The target is a bacterial DNA mismatch repair protein MutS-like N-terminal domain-containing protein: MIAKKLINRYKELKQQVPDCILVMQVGIFMQVMNDDAHTIAELTGLQLQMGGDVNQPVVVGGFPHSGLNKYVGLLVREGHSVAVALQDEQKERHIREIIRVEIQKL

The starting binder is a nanobody of 118 residues: QVQLVESGGGLVQAGGSLRLSCVVSGSVSGDVEFGWYRQAPGKQRELVAAISFNNMIYYVDSVKGRFTISKDNAKKTVYLQMNSLKPEDTADYFCNLENVVTPSLDVWGQGTQVTVSS

This is the structural model for those sequences.
Amino acid sequence: MIAKKLINRYKELKQQVPDCILVMQVGIFMQVMNDDAHTIAELTGLQLQMGGDVNQPVVVGGFPHSGLNKYVGLLVREGHSVAVALQDEQKERHIREIIRVEIQKL
Amino acid sequence: QVQLVESGGGLVQAGGSLRLSCVVSGSVSGDVEFGWYRQAPGKQRELVAAISFNNMIYYVDSVKGRFTISKDNAKKTVYLQMNSLKPEDTADYFCNLENVVTPSLDVWGQGTQVTVSS
């Protein structure tokens, strides 16, 4: 099960970028949760898992950090803005990059 | 006070198999990620396989379909099953543990040598 601290941090960061797909580093993996997990799975075939606890279930997908550029590229090509959160040595996670797609705003 | 001890390396003919073991001693929280890394002479250490605390699994492309990472929580052991070995797999293999929640130094084993003769 994903640690409650990681789920809470994802939700906190997502509030800063509600219009972006948030990919958050957890170790050597980039993780996505809930609606963002479903979006990336539709586009890429990424397998999803249930995480969290029985009272607060969370849908989780993940891919290796080494594939970050590939997955971000796919999301951007499909019109999704992406926020990338990275961990530091203190295992604190912060958004370090935001790639915004210029959607044709008519 | 967490320690990792690898075993199972050795000399094997191309096409052969080996199973590496990484035994974890000490107290470990459930929020850890395990990795197998390798380092060939003159090269940088590379990640070969990893298994997250929530069982996400990674393999580098060169070993997909040949290597399998697994863990046995009861034995506190992480395995790397290596099949269809190639001379290019020759390296020192290291087990690594990272806590993904608390700030701590990564834990590394001392390594086990795998030599694949052609």

The site spans the target's N-terminal residues through L6, a strand-and-loop stretch from V26 to Q31, a neighbouring patch including Q49 and V60 to P64, and the segment from Q87 to R93. Numbering runs sequentially along each chain, not by an antibody scheme. All structures and outcomes here come from computational prediction, not measurement. Each mutant is made from, and compared with, the best design so far, called the reference.

What does N54H do in the binder's CDR2?

Result: The mutant ranks level with the reference, which stays. N54 lies against target I2, whereas histidine hydrogen-bonds to target Q31, and binder E33 loses its packing against target I28. The gain and losses may offset each other.

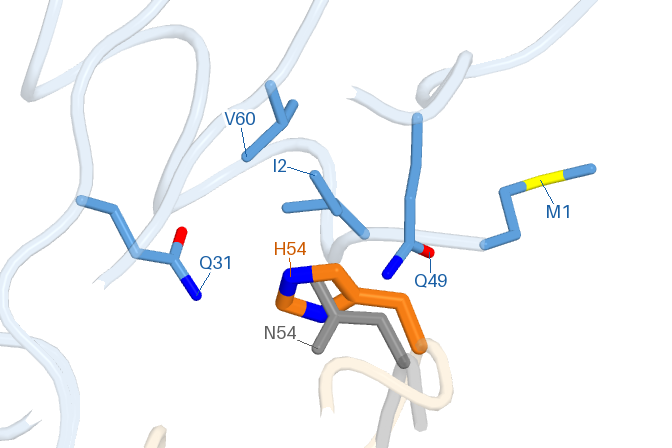
N54H near target I2 and Q31, with the old side chain gray, the new one orange and target residues blue. Dashes in these pictures mark polar contacts in a single prediction; the discussion ignores those that don't recur across predictions.

How does A50I fare, also in CDR2?

Result: It ranks lower and is dropped. Alanine touches target I28, and isoleucine reaches both I28 and F29. Added hydrophobic contact does not help here, perhaps because a branched side chain crowds the space.

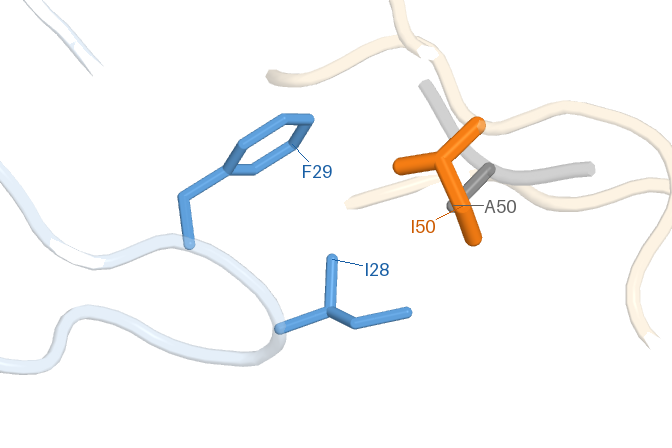
A50I beside target I28 and F29.

What happens with the CDR2 pair F53Y+Y58A?

Result: The pair is expected to enhance affinity and becomes the reference. F53 lies against target M1, I2 and L6. Tyrosine keeps L6, trades the others for A3, V26 and Q31, and hydrogen-bonds to Q31, as its hydroxyl allows. Alanine at 58 gives up target I28 but retains F29 and P64. Binder D31 also replaces N54 against target I2. The new hydrogen bond is a plausible benefit, but neither edit can be credited alone.

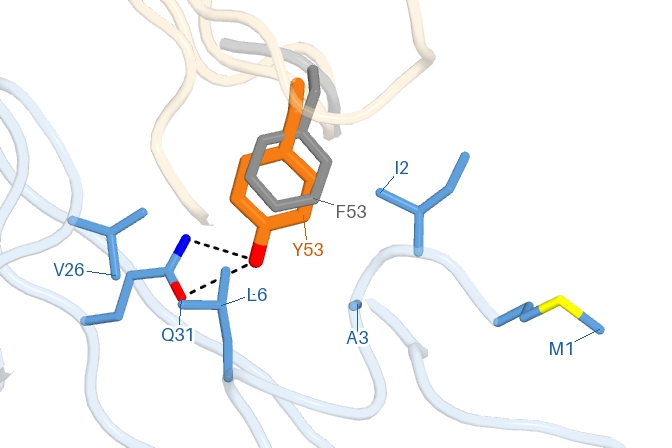
F53Y among target M1, I2, A3, L6, V26 and Q31.

What about G30I in CDR1?

Result: The ranking holds steady, and glycine stays. G30 only grazes target I2, and isoleucine finds no lasting partner, so its hydrophobic bulk seems to go unused. Binder M56 picks up target V60 without evident benefit.

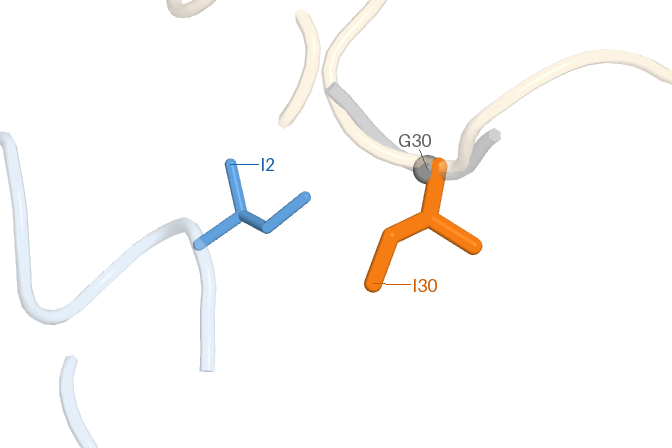
G30I near target I2.

How does I57L compare in CDR2?

Result: Predicted affinity is essentially unchanged, so the edit is left behind. Both isomers merely brush target F29, suggesting that their shape matters little. A hydrogen bond appears between binder N54 and target Q31.

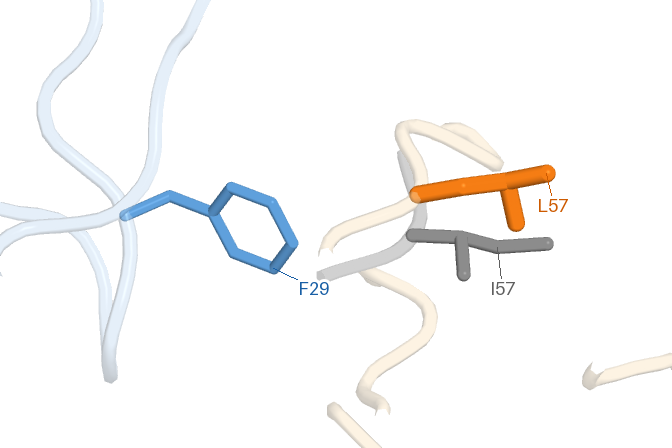
I57L near target F29.

What follows from E33T+M56K, in CDR1 and CDR2?

Result: This mutant ranks far lower and is discarded. E33 rests against target G27, I28 and F29 and hydrogen-bonds to the I28 backbone, while the shorter threonine only skims F29. Lysine at 56 keeps F29 but loses methionine's contacts with target Q31 and G62. Binder Y53 also leaves target L6 and V26, and D31 leaves I2, though CDR3 gains some contact. The lost hydrogen bond, a charge beside F29's ring, or both could be responsible.

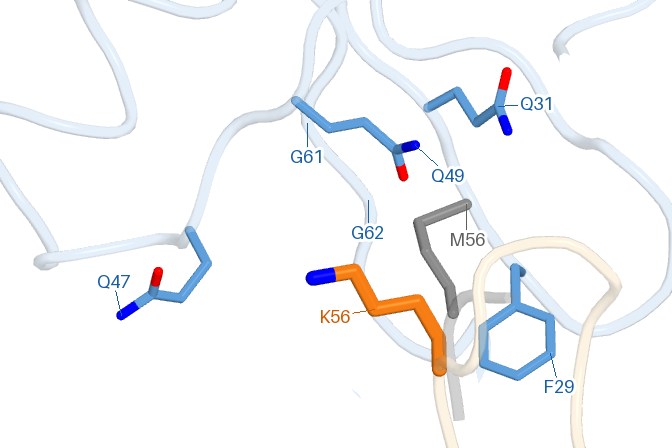
M56K near target F29, Q31, G61 and G62.

And M56F on its own?

Result: It ranks higher, giving a new reference. Phenylalanine keeps methionine's contacts with target F29, Q31 and G62 and adds Q49, V60 and G61. Glycines leave the backbone exposed, and a flat ring probably covers that surface better than a slender, flexible chain.

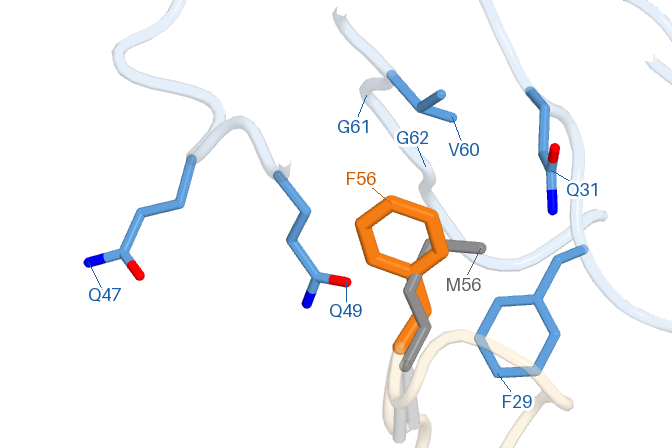
M56F against target F29, Q31, Q49, V60, G61 and G62.

What does F56V do at the same position?

Result: The edit is expected to reduce affinity, so F56 remains. Valine still meets target F29, G61 and G62 but not Q31, Q49 or V60. Binder N54 gains a hydrogen bond to Q31, while E98 loses packing against target K91. Being hydrophobic appears insufficient at 56 without the reach to span the patch.

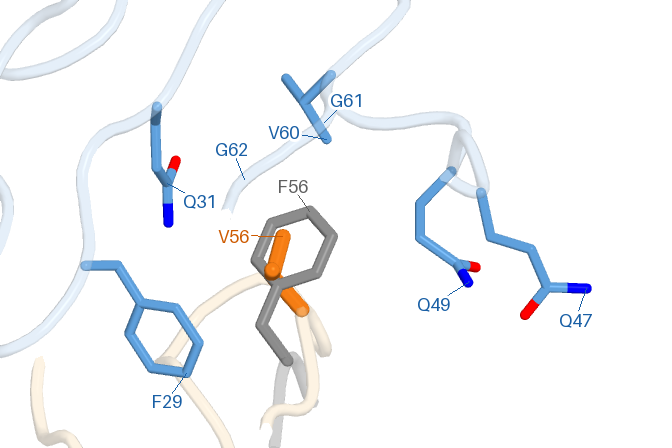
F56V facing target F29, Q31, Q49, V60, G61 and G62.

Where does N54G land?

Result: It ranks lower and is not kept. Both residues hydrogen-bond through their backbone to target Q49, but neighbouring binder Y53 moves from target L6 and V26 toward M1, I2 and the A3 backbone. Since histidine is tolerated in the starting design, glycine's flexibility may be what unsettles the loop.

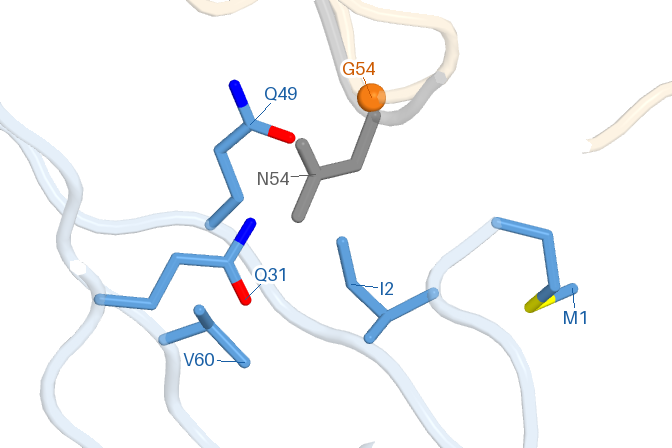
N54G near target I2, Q31 and Q49.

How does G30D perform in CDR1?

Result: Mutant and reference rank alike, and the reference stands. Aspartate touches target I2, where glycine has no consistent contact, but a carboxylate probably gains little from a hydrocarbon side chain.

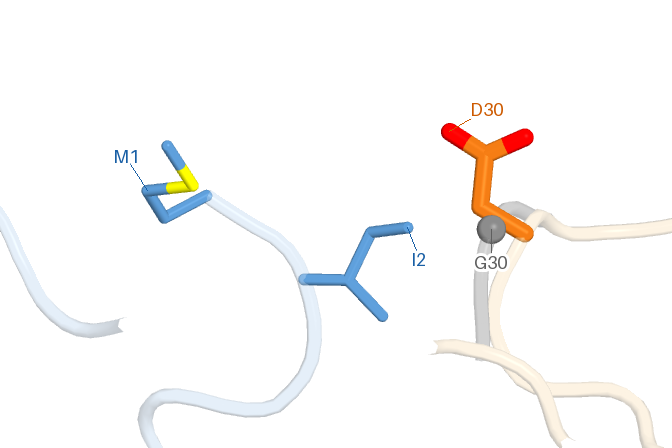
G30D near target M1 and I2.

What is the effect of I57F in CDR2?

Result: No real change in affinity is predicted, and I57 stays. The ring adds only a glancing contact with target P64 to the faint one with F29, and binder F56 loses target Q31. Position 57 seems too peripheral to make use of a ring.

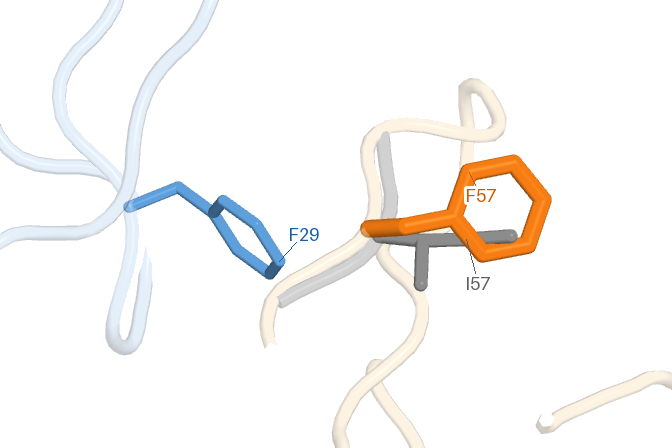
I57F near target F29.

What about E33F+V101W, in CDR1 and CDR3?

Result: The pair is expected to reduce affinity sharply and is set aside. F33 meets target V26, G27 and F29 but loses I28, including the backbone hydrogen bond. W101 touches the same target residues as valine, K5 and L6. Binder E98 loses its hydrogen bond to target Q87 and its packing against K91, and Y53 leaves V26; new CDR3 contacts, including a salt bridge from D106 to K91, do not compensate. Both mutants lacking E33 fall steeply, which suggests it matters, but each carries another edit, and tryptophan's bulk may contribute here.

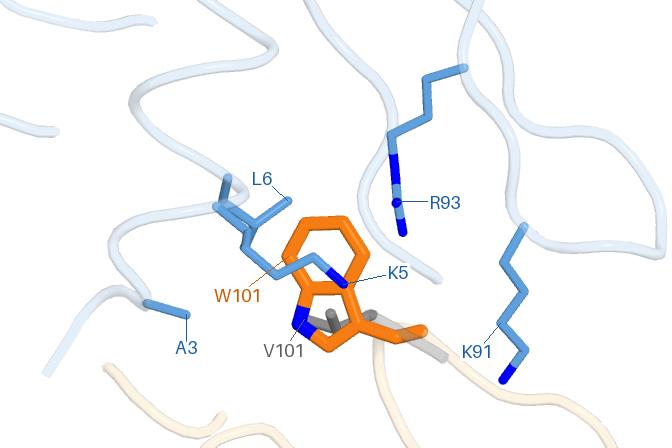
V101W beside target K5 and L6.

What does N99R do in CDR3?

Result: The ranking is unmoved, so asparagine stays. Either residue hydrogen-bonds to target K91 through its own backbone, which likely explains why the side chain can change so freely.

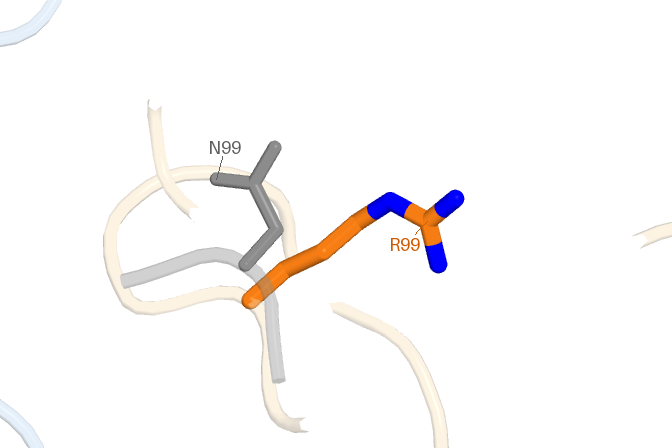
N99R, with no target residue close enough to be drawn.

How does S52T fare in CDR2?

Result: It ranks lower, and serine is retained. Both residues touch target F29, but with threonine, binder Y53 slides from target L6 and V26 toward M1 and I2, and V101 loses target K5. The extra methyl may displace the loop, producing a shift like that seen with N54G.

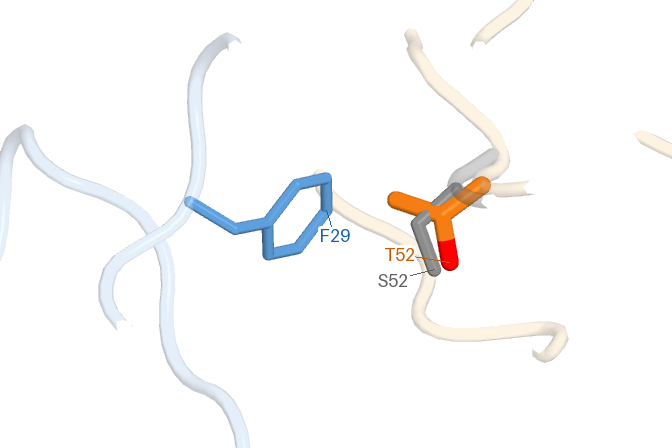
S52T beside target F29.

What happens with G30S in CDR1?

Result: This mutant ranks on a par with the reference and is not adopted. Neither glycine nor serine holds a contact with the target, though binder N54 gains a hydrogen bond to target Q31. Hydrophobic, acidic and small polar residues all appear neutral at 30.

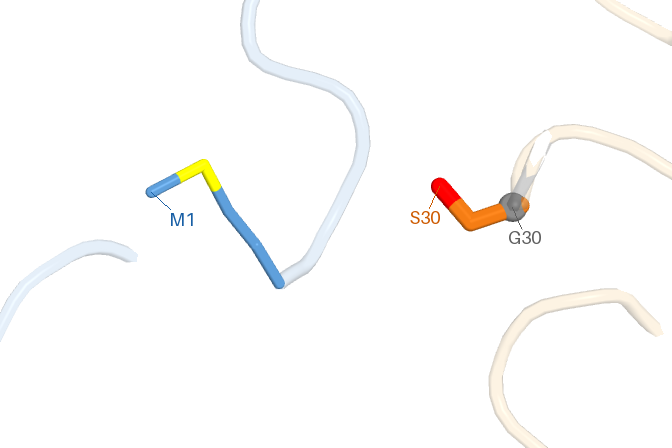
G30S near target M1.

What about D31E, also in CDR1?

Result: It is expected to enhance affinity and becomes the reference. Aspartate only brushes target I2 and A3, while glutamate, with the same charge and one more methylene, settles against A3. Binder Y53 loses target V26 but keeps L6. Longer reach may be the benefit, though such small contact changes explain it only partly.

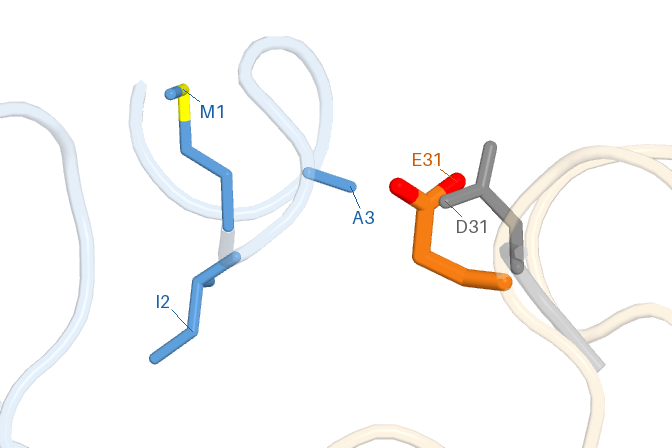
D31E near target M1, I2 and A3.

The best design carries D31E+F53Y+M56F+Y58A, ranks far higher than the start and has a confidently predicted interface: QVQLVESGGGLVQAGGSLRLSCVVSGSVSGEVEFGWYRQAPGKQRELVAAISYNNFIAYVDSVKGRFTISKDNAKKTVYLQMNSLKPEDTADYFCNLENVVTPSLDVWGQGTQVTVSS

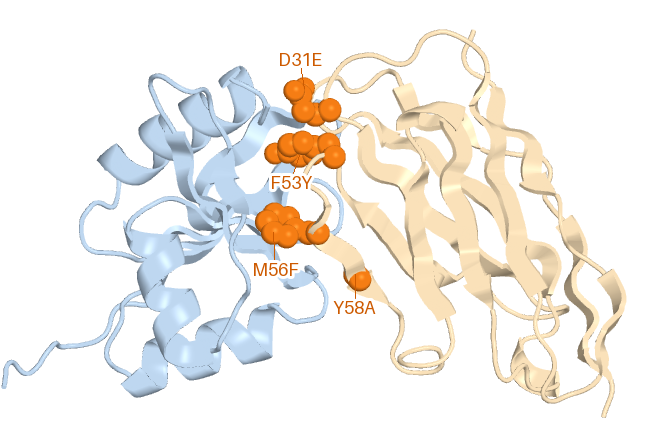
The final complex, with the target pale blue, the binder pale orange and side chains that differ from the start as orange spheres.

So what does this target want from a binder? The predictions favor an interface built around target I28 and F29. Binder position 56 does best with a broad aromatic ring stretching from F29 to Q49 and V60 through G62. E33, which bonds to the I28 backbone, looks worth keeping, although it is never changed alone. Small residues suit 50 and 52. Tyrosine at 53, touching target L6 and bonding to Q31, is favored together with alanine at 58, and glutamate at 31 reaches target A3.

In CDR3, the modelled interface retains the salt bridge from E98 to target K91, backbone hydrogen bonds from N99 and V100 to target K91 and R93, V101 against target K5 and L6, and P103 against target Q90. Positions 30, 57 and 99 accept the side chains tried without gain.

The predictions disfavor isoleucine at 50, threonine at 52, glycine at 54, valine at 56, and the pairs E33T+M56K and E33F+V101W. Every mutant that pulls binder Y53 off target L6 ranks lower, so that contact seems worth protecting.